Biochemist: The target is the chaperone modulatory protein CbpM from Celerinatantimonas.

Target sequence: MANHLPPLQLTMRIEPGCLGPDGVEHVEQFCQFALEPFNRLGGQALQWTLIPRYDKQLPEIEYGLGQHRLSYAQAKRYLEHWSLNLDEEEEHISELLSELIDQFWQR

Starting minibinder: QRFYDGRNKLFIKSQYRMLKRMYRKGESLKDIAKAAKDMFKVLLDLGVSPEEAAQIVIDVLKEVFQ

The predicted pose of the binder on its target:
């Protein structure tokens, strides 16, 4: 039986330096490149927004549900209704990010 | 791998994975050191103290060369 809950909203801010010394010149294109692969991660449970981290005071990852920001703990409890573990998803996120950075430069 | 649970966790993990891949591919220690130096500079720009940034990079390199 499929879950009828709305997806957990995930905003990921990409530090330009992840792409190397010239990252600021490429980070917007990278975010566009990476969106589809991240949308496949987590299936119907996660809804992604990828943007550059231009404001360093903002967190790398924010969780939301509708117009409400969630703490890590709240997001983790919510994902349990999707039978997913947020700690494991965050590891998958970092792995995919690293792979996509390599793919981006090999295009 | 858990090195850091602060505000820059994703950046630090991505740099670890990049450096690990460089090491496993046999890239020169000079190139790895340059990438680590760039990582340090980014951490400073992110507001990490020099002492903490140096410790983060050291911890990452220890894991890379393991």
């Amino acid at each position: 039986m499929a879950n009828h809950l709305p997806p957990l909203q995930l905003t990921m801010r990409i530090e330009p330096g992840c792409l190397g010394p010239d990252g600021v010149e490429h980070v917007e294109q990278f975010c566009q490149f990476a969106l589809e692969p991240f949308n496949r991660l987590g299936g119907q449970a996660l809804q992604w927004t990828l943007i550059p981290r231009y404001d360093k005071q903002l967190p790398e990852i924010e969780y939301g549900l509708g117009q409400h920001r969630l703490s890590y703990a709240q997001a983790k409890r919510y994902l349990e209704h999707w039978s997913l573990n947020l700690d494991e998803e965050e590891e998958h996120i970092s792995e995919l990010l690293s792979e996509l950075i390599d793919q981006f430069w090999q295009r | 791998q858990r090195f850091y649970d602060g505000r820059n966790k994703l950046f630090i993990k991505s740099q670890y994975r990049m450096l690990k891949r460089m090491y496993r591919k046999g890239e020169s220690l000079k190139d790895i050191a340059k990438a680590a130096k760039d990582m340090f500079k980014v951490l400073l720009d992110l507001g990490v103290s020099p002492e903490e940034a140096a410790q983060i990079v050291i911890d990452v390199l220890k894991e890379v060369f393991q």

Structural biologist: All the structures and outcomes here are model predictions, untested by experiment.

Biochemist: How does the binder mutant F11A, R21M, L46A compare with the starting design?

Structural biologist: It is predicted to bind far more weakly. Binder Phe11 loses its packing on target Glu15, Gly17 and Cys18, and Leu46 its packing on Glu15 and Lys56. Methionine cannot replace Arg21's hydrogen bond to target Ser98 or salt bridge to Asp102. Any of these losses could contribute.

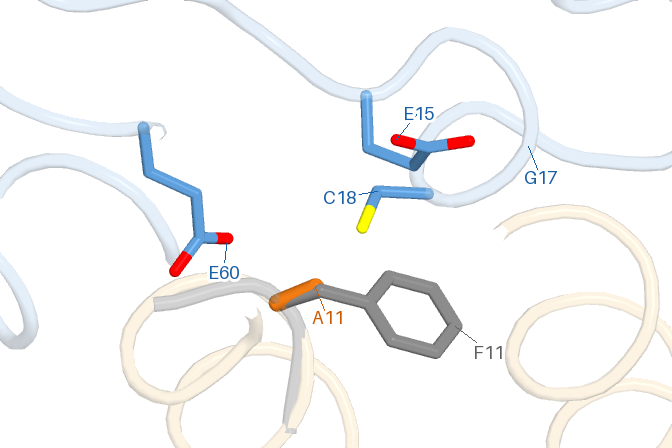
F11A near target Glu15, Gly17, Cys18 and Glu60, with the old side chain gray, the new one orange and target residues blue. Here and below, any dashes link polar atoms that lie close in one sampled model; only those that persist from model to model count as bonds in the text.

Biochemist: Would L46F alone disrupt binding?

Structural biologist: Yes, severely, in the prediction, which finds no reliable docking arrangement. Leu46, on the binder's second helix, lies against target Glu15 and Lys56. A rigid aromatic ring may fit poorly there.

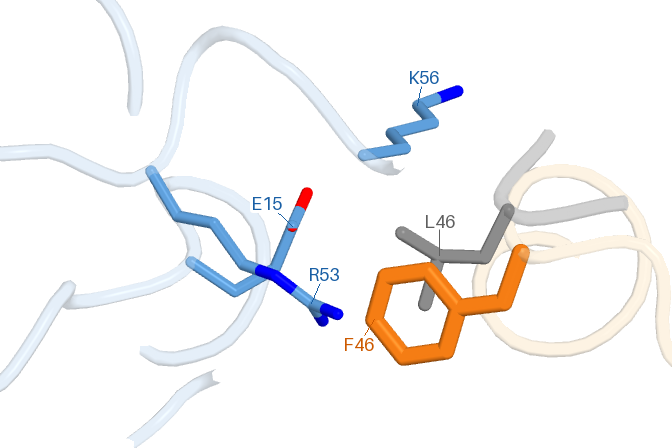
L46F beside target Glu15, Arg53 and Lys56.

Biochemist: Do K9L, R21H and L46Y leave binding unchanged?

Structural biologist: No, predicted binding falls sharply, and the binder's placement is uncertain. Position 46 again gets a ring, while the first helix gives up the side chains that form two salt bridges, Lys9 to target Glu90 and Arg21 to target Asp102.

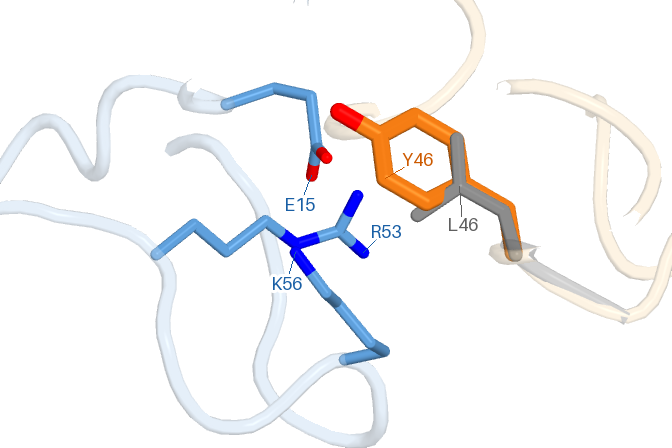
L46Y overlaid on the earlier pose, with target Glu15, Arg53 and Lys56.

Biochemist: Describe how the K9A, R21N, V42K mutant binds.

Structural biologist: More weakly than the starting design, by prediction. Ala9 keeps its backbone hydrogen bond to target Glu60 but loses the Glu90 salt bridge, and Asn21 only grazes Asp102. Lys42 trades packing on target Glu15 for a hydrogen bond to Gly17's backbone, which apparently fails to compensate.

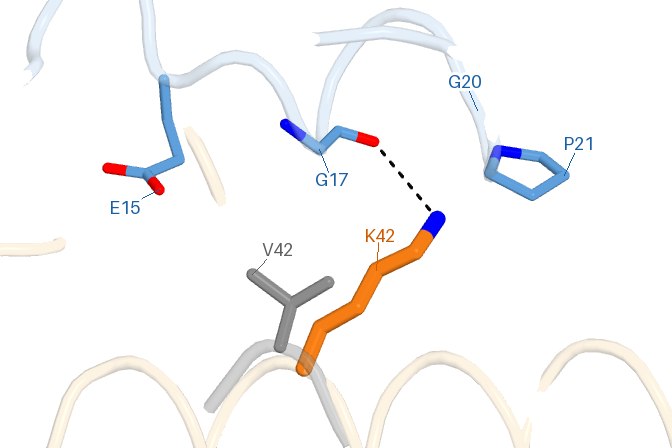
V42K with target Glu15, Gly17, Gly20 and Pro21.

Biochemist: Would N8L, K9M and S14T disrupt binding?

Structural biologist: Yes, a large loss is predicted, with no dependable pose. Leucine cannot make the side-chain hydrogen bonds available to Asn8, a loop residue that bonds to target Arg53, and Met9 has no charge for Glu90. Binder Ser14 only brushes target Cys18 and Leu97, and threonine's effect is inseparable from the others here.

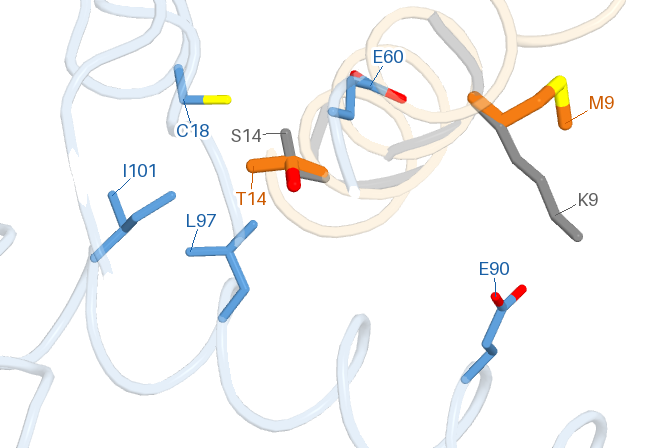
S14T and K9M overlaid on the earlier pose, near target Cys18, Glu60, Glu90 and Leu97.

Biochemist: Is binding unchanged with R2E, R17P and L46F?

Structural biologist: No, it is expected to drop steeply, and the model cannot settle on a complex. Binder Arg2 hardly meets the target, but Arg17 forms a salt bridge with Glu91 and a hydrogen bond with Ser94. Proline offers neither and probably distorts the first helix. L46F is also damaging enough alone.

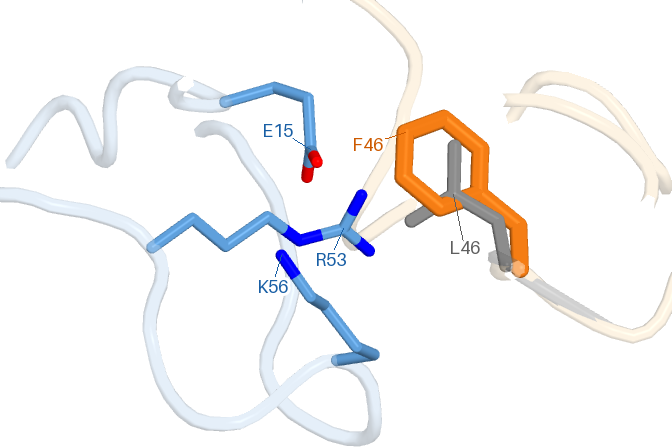
L46F overlaid on the earlier pose, beside target Glu15, Arg53 and Lys56.

Biochemist: How does S14T by itself compare with the starting design?

Structural biologist: It is predicted to bind more tightly, and becomes the working design. Threonine's extra methyl group seems to fill space that serine leaves open, as it packs against target Leu97 and Ser98. Binder Met18 also settles against Ser98 and Ile101, and Arg21 bonds to Ser98's backbone, though a few other packing contacts lapse. The earlier loss with N8L and K9M therefore probably comes from one or both of those.

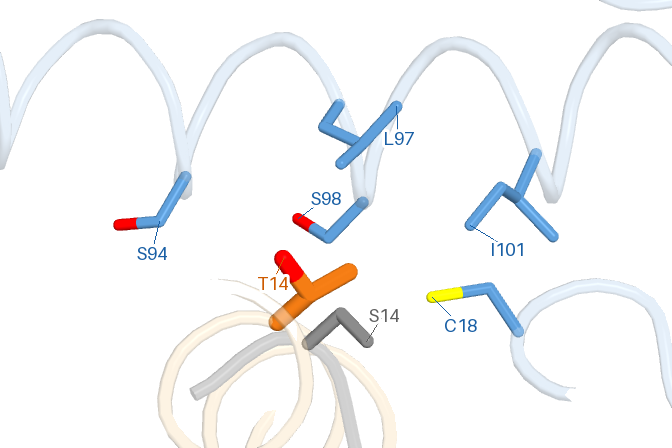
S14T among target Cys18, Ser94, Leu97, Ser98 and Ile101.

Biochemist: Would adding Q15L, V42I and L46E disrupt binding?

Structural biologist: Yes, predicted binding is much weaker. Glu46 gains salt bridges to target Arg53 and Lys56, but sits close to Glu15, which may repel it. Ile42 loses valine's packing on Glu15, and Leu15, like the glutamine before it, scarcely reaches target Cys18. New salt bridges do not guarantee a better interface.

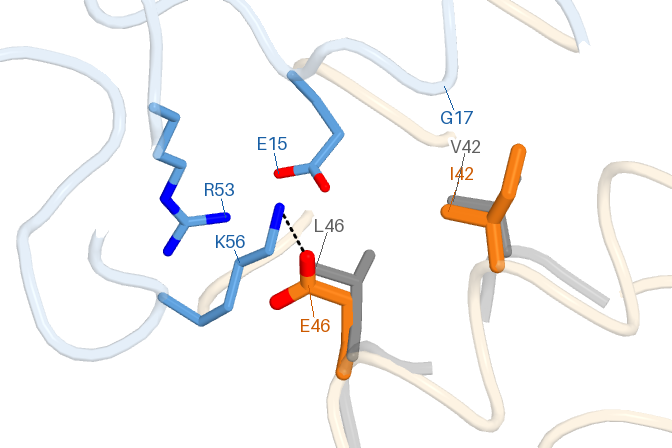
L46E and V42I with target Glu15, Gly17, Arg53 and Lys56.

Biochemist: Do K9R, Q15M and R17Y leave binding unchanged?

Structural biologist: No, predicted binding goes up, and all three join S14T in the working design. Arg9 preserves the salt bridge to target Glu90, and the flexible, nonpolar Met15 now packs on Cys18. Tyr17 replaces arginine's salt bridge to Glu91 with a hydrogen bond and still rests on Ser94 and Glu95. Binder Met18 loses its packing. The Cys18 contact may help, but no mutation can be credited individually.

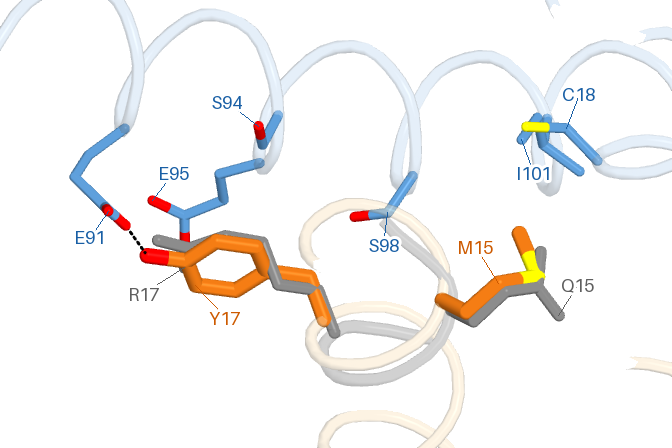
R17Y and Q15M with target Cys18, Glu91, Ser94 and Glu95.

Biochemist: Describe how the R9V, F11M, Y17W mutant binds.

Structural biologist: The model has it binding more weakly than the working design. Met11 retains phenylalanine's contacts, but Val9 loses the salt bridge to target Glu90, and Trp17 keeps its packing without the hydrogen bond to Glu91. Losing polar partners for both glutamates is a plausible cause.

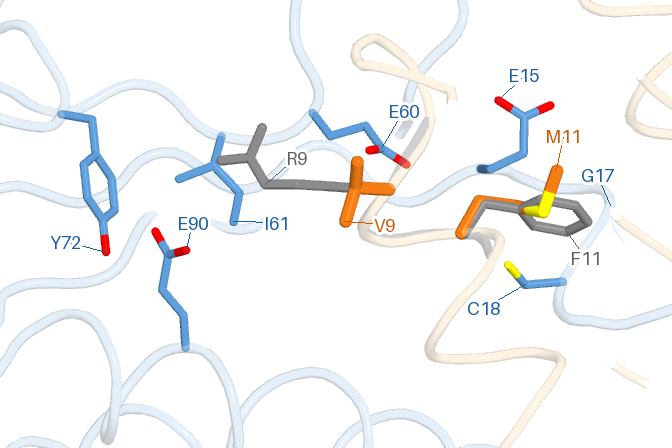
F11M and R9V near target Glu15, Cys18, Glu60 and Glu90.

Biochemist: Would R7Y, T14Y and R21N disrupt binding?

Structural biologist: Yes, the predicted loss is large, with no trustworthy placement. Tyrosine may be too bulky where Thr14 meets target Leu97 and Ser98, and asparagine lacks Arg21's reach and charge for Asp102. How Tyr7 affects the loop's hydrogen bonds to target Arg53 and Lys56 is unclear.

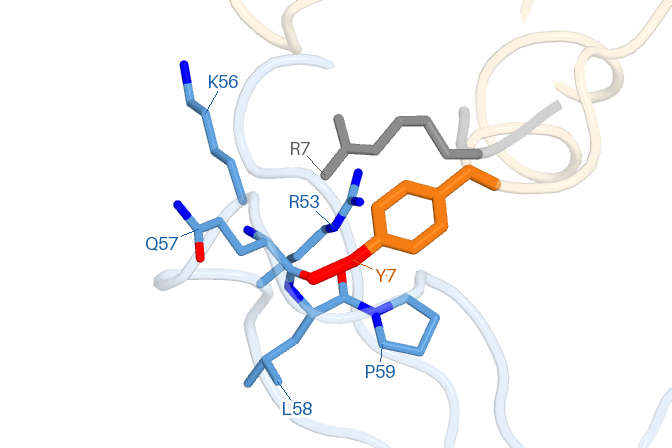
R7Y near target Arg53, Lys56 and Gln57.

Biochemist: Is binding unchanged with F11L?

Structural biologist: No, it is predicted to go down. Like phenylalanine, Leu11 packs on target Glu15 and Cys18 and bonds through its backbone to Glu60. Binder Val42 loses contact with Glu15, while Met18 regains Ser98 and Ile101. These contacts give no clear explanation.

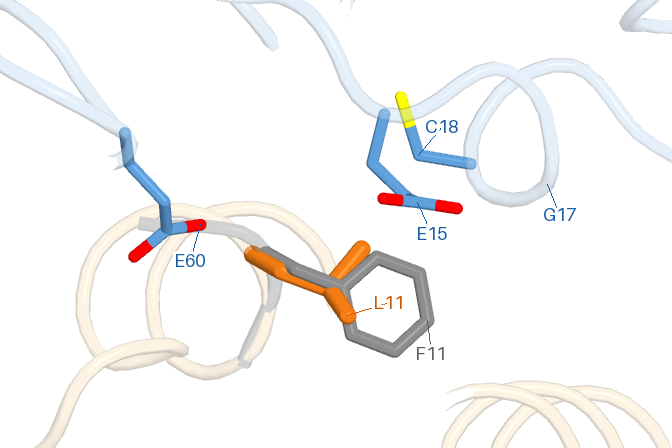
F11L with target Glu15, Gly17, Cys18 and Glu60.

Biochemist: How does the R2D, V42L, L46W mutant compare with the working design?

Structural biologist: Its computed binding is far weaker. Position 2 stays clear of the target. Trp46 still lies on target Glu15 and Lys56, but binder Leu42 and Phe11 no longer pack on Glu15, and Arg7 loses its bond to Lys56's backbone. The larger side chains may push their neighbours out of place.

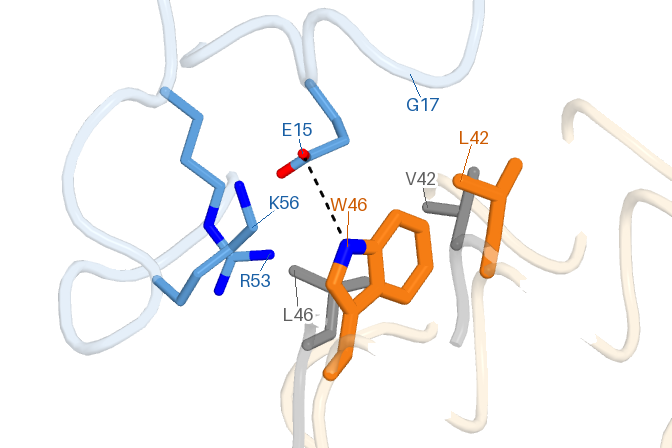
L46W and V42L with target Glu15, Gly17, Arg53 and Lys56.

Biochemist: Would Y17H disrupt binding?

Structural biologist: No, predicted binding looks undisturbed. Histidine keeps the hydrogen bond to target Glu91 and the packing on Ser94 and Glu95, and adds a bond to Ser94. Either polar ring seems to suit this spot, and Tyr17 stays.

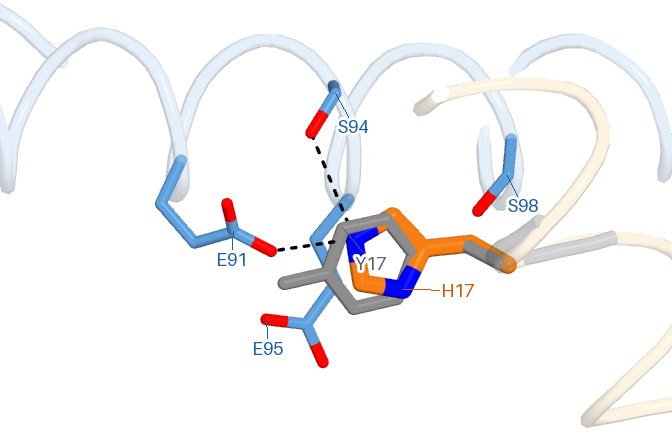
Y17H with target Glu91, Ser94, Glu95 and Ser98.

Biochemist: Does F11V leave binding unchanged?

Structural biologist: Yes, it is predicted to be about the same, and Phe11 is retained. Valine still packs on target Glu15 and Cys18, so a ring appears unnecessary. The contact changes match those of F11L, leaving it unexplained why valine is tolerated and leucine is not.

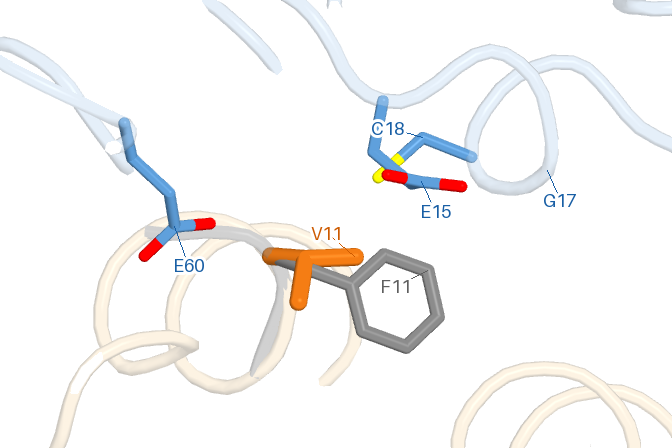
F11V with target Glu15, Gly17, Cys18 and Glu60.

Biochemist: Describe how the R9E, F11W, K25R mutant binds.

Structural biologist: Far more weakly than the working design, the model predicts. Glu9 loses the salt bridge to target Glu90 and brings negative charge to an acidic patch. Trp11 keeps phenylalanine's contacts, though binder Arg7 loses its bond to Lys56. Arg25 gains a salt bridge to target Asp102, apparently too little to offset the rest.

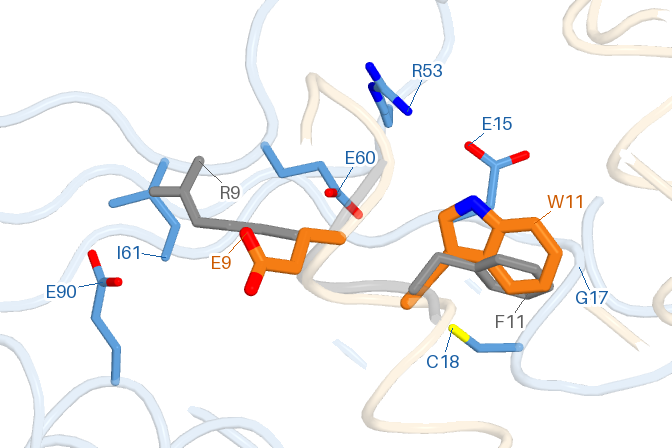
F11W and R9E near target Glu15, Cys18, Glu60 and Glu90.

Biochemist: Would Q1F disrupt binding?

Structural biologist: No, binding is expected to stay much the same, so Gln1 remains. Either residue at the binder's tip only skims target Glu91, presumably leaving the ring little to pack against.

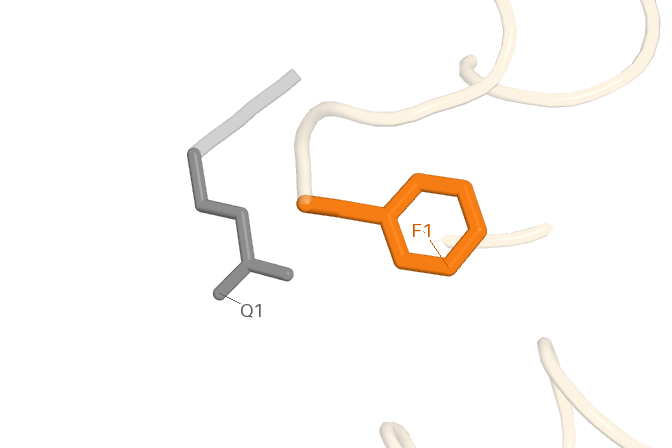
Q1F, with the old binder overlaid on the new pose and no target residue near enough to draw.

Biochemist: Is binding unchanged with R7E?

Structural biologist: Yes, essentially, in the prediction, and Arg7 is kept. Glu7 loses the hydrogen bonds to target Arg53 and Lys56 and makes only glancing contact with Arg53 and Glu60. It also removes a positive charge beside Arg53, so the effects may cancel.

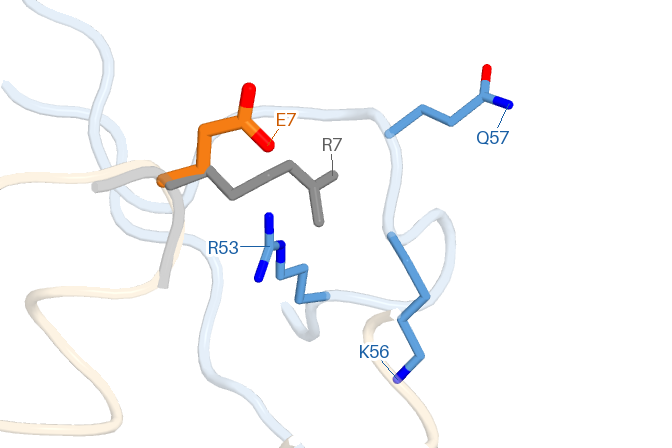
R7E near target Arg53, Lys56 and Gln57.

Biochemist: Which design is best overall?

Structural biologist: The one carrying K9R, S14T, Q15M and R17Y. It has a confidently modelled interface and is predicted to bind far better than the starting design.

Its sequence: QRFYDGRNRLFIKTMYYMLKRMYRKGESLKDIAKAAKDMFKVLLDLGVSPEEAAQIVIDVLKEVFQ

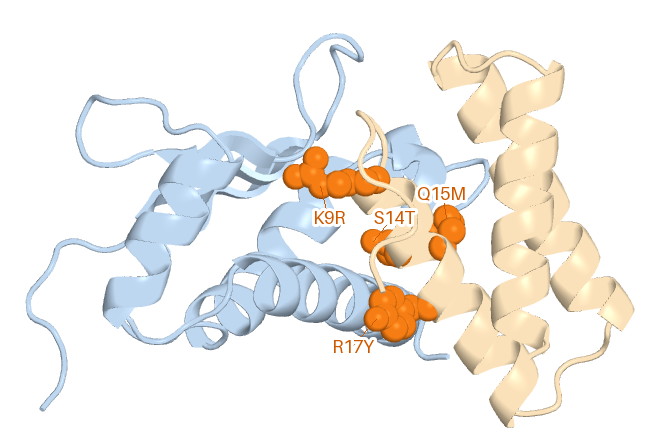
The final complex, with the target pale blue, the binder pale orange and the changed side chains as orange spheres.

Biochemist: What does this target want from a binder?

Structural biologist: The predictions favor a first helix with a nonpolar centre and polar edges. Binder Leu10, never varied, packs on target Met12, Ile61 and Leu97, and the backbone at positions 9 to 11 bonds to Glu60. Threonine at 14, against Leu97 and Ser98, is the one gain traced to a single mutation. Phenylalanine or valine at 11 and methionine at 15 cover target Cys18.

Around that centre, the favored design offers positive residues at 9, 13 and 21 to target Glu90, Glu91 and Asp102, although none is mutated alone. Position 17 suits a ring that can hydrogen bond to Glu91, either tyrosine or histidine. On the second helix, the predictions favor Val42 and Leu46 against target Glu15, Gly17 and Lys56, while positions 1 and 7 each tolerate a very different residue.

The clearest things to avoid are phenylalanine at 46 and leucine at 11. Combined mutations also argue, less directly, against other replacements at 42 and 46, tyrosine at 14, proline at 17, and losing the positive charge at 9 or 21.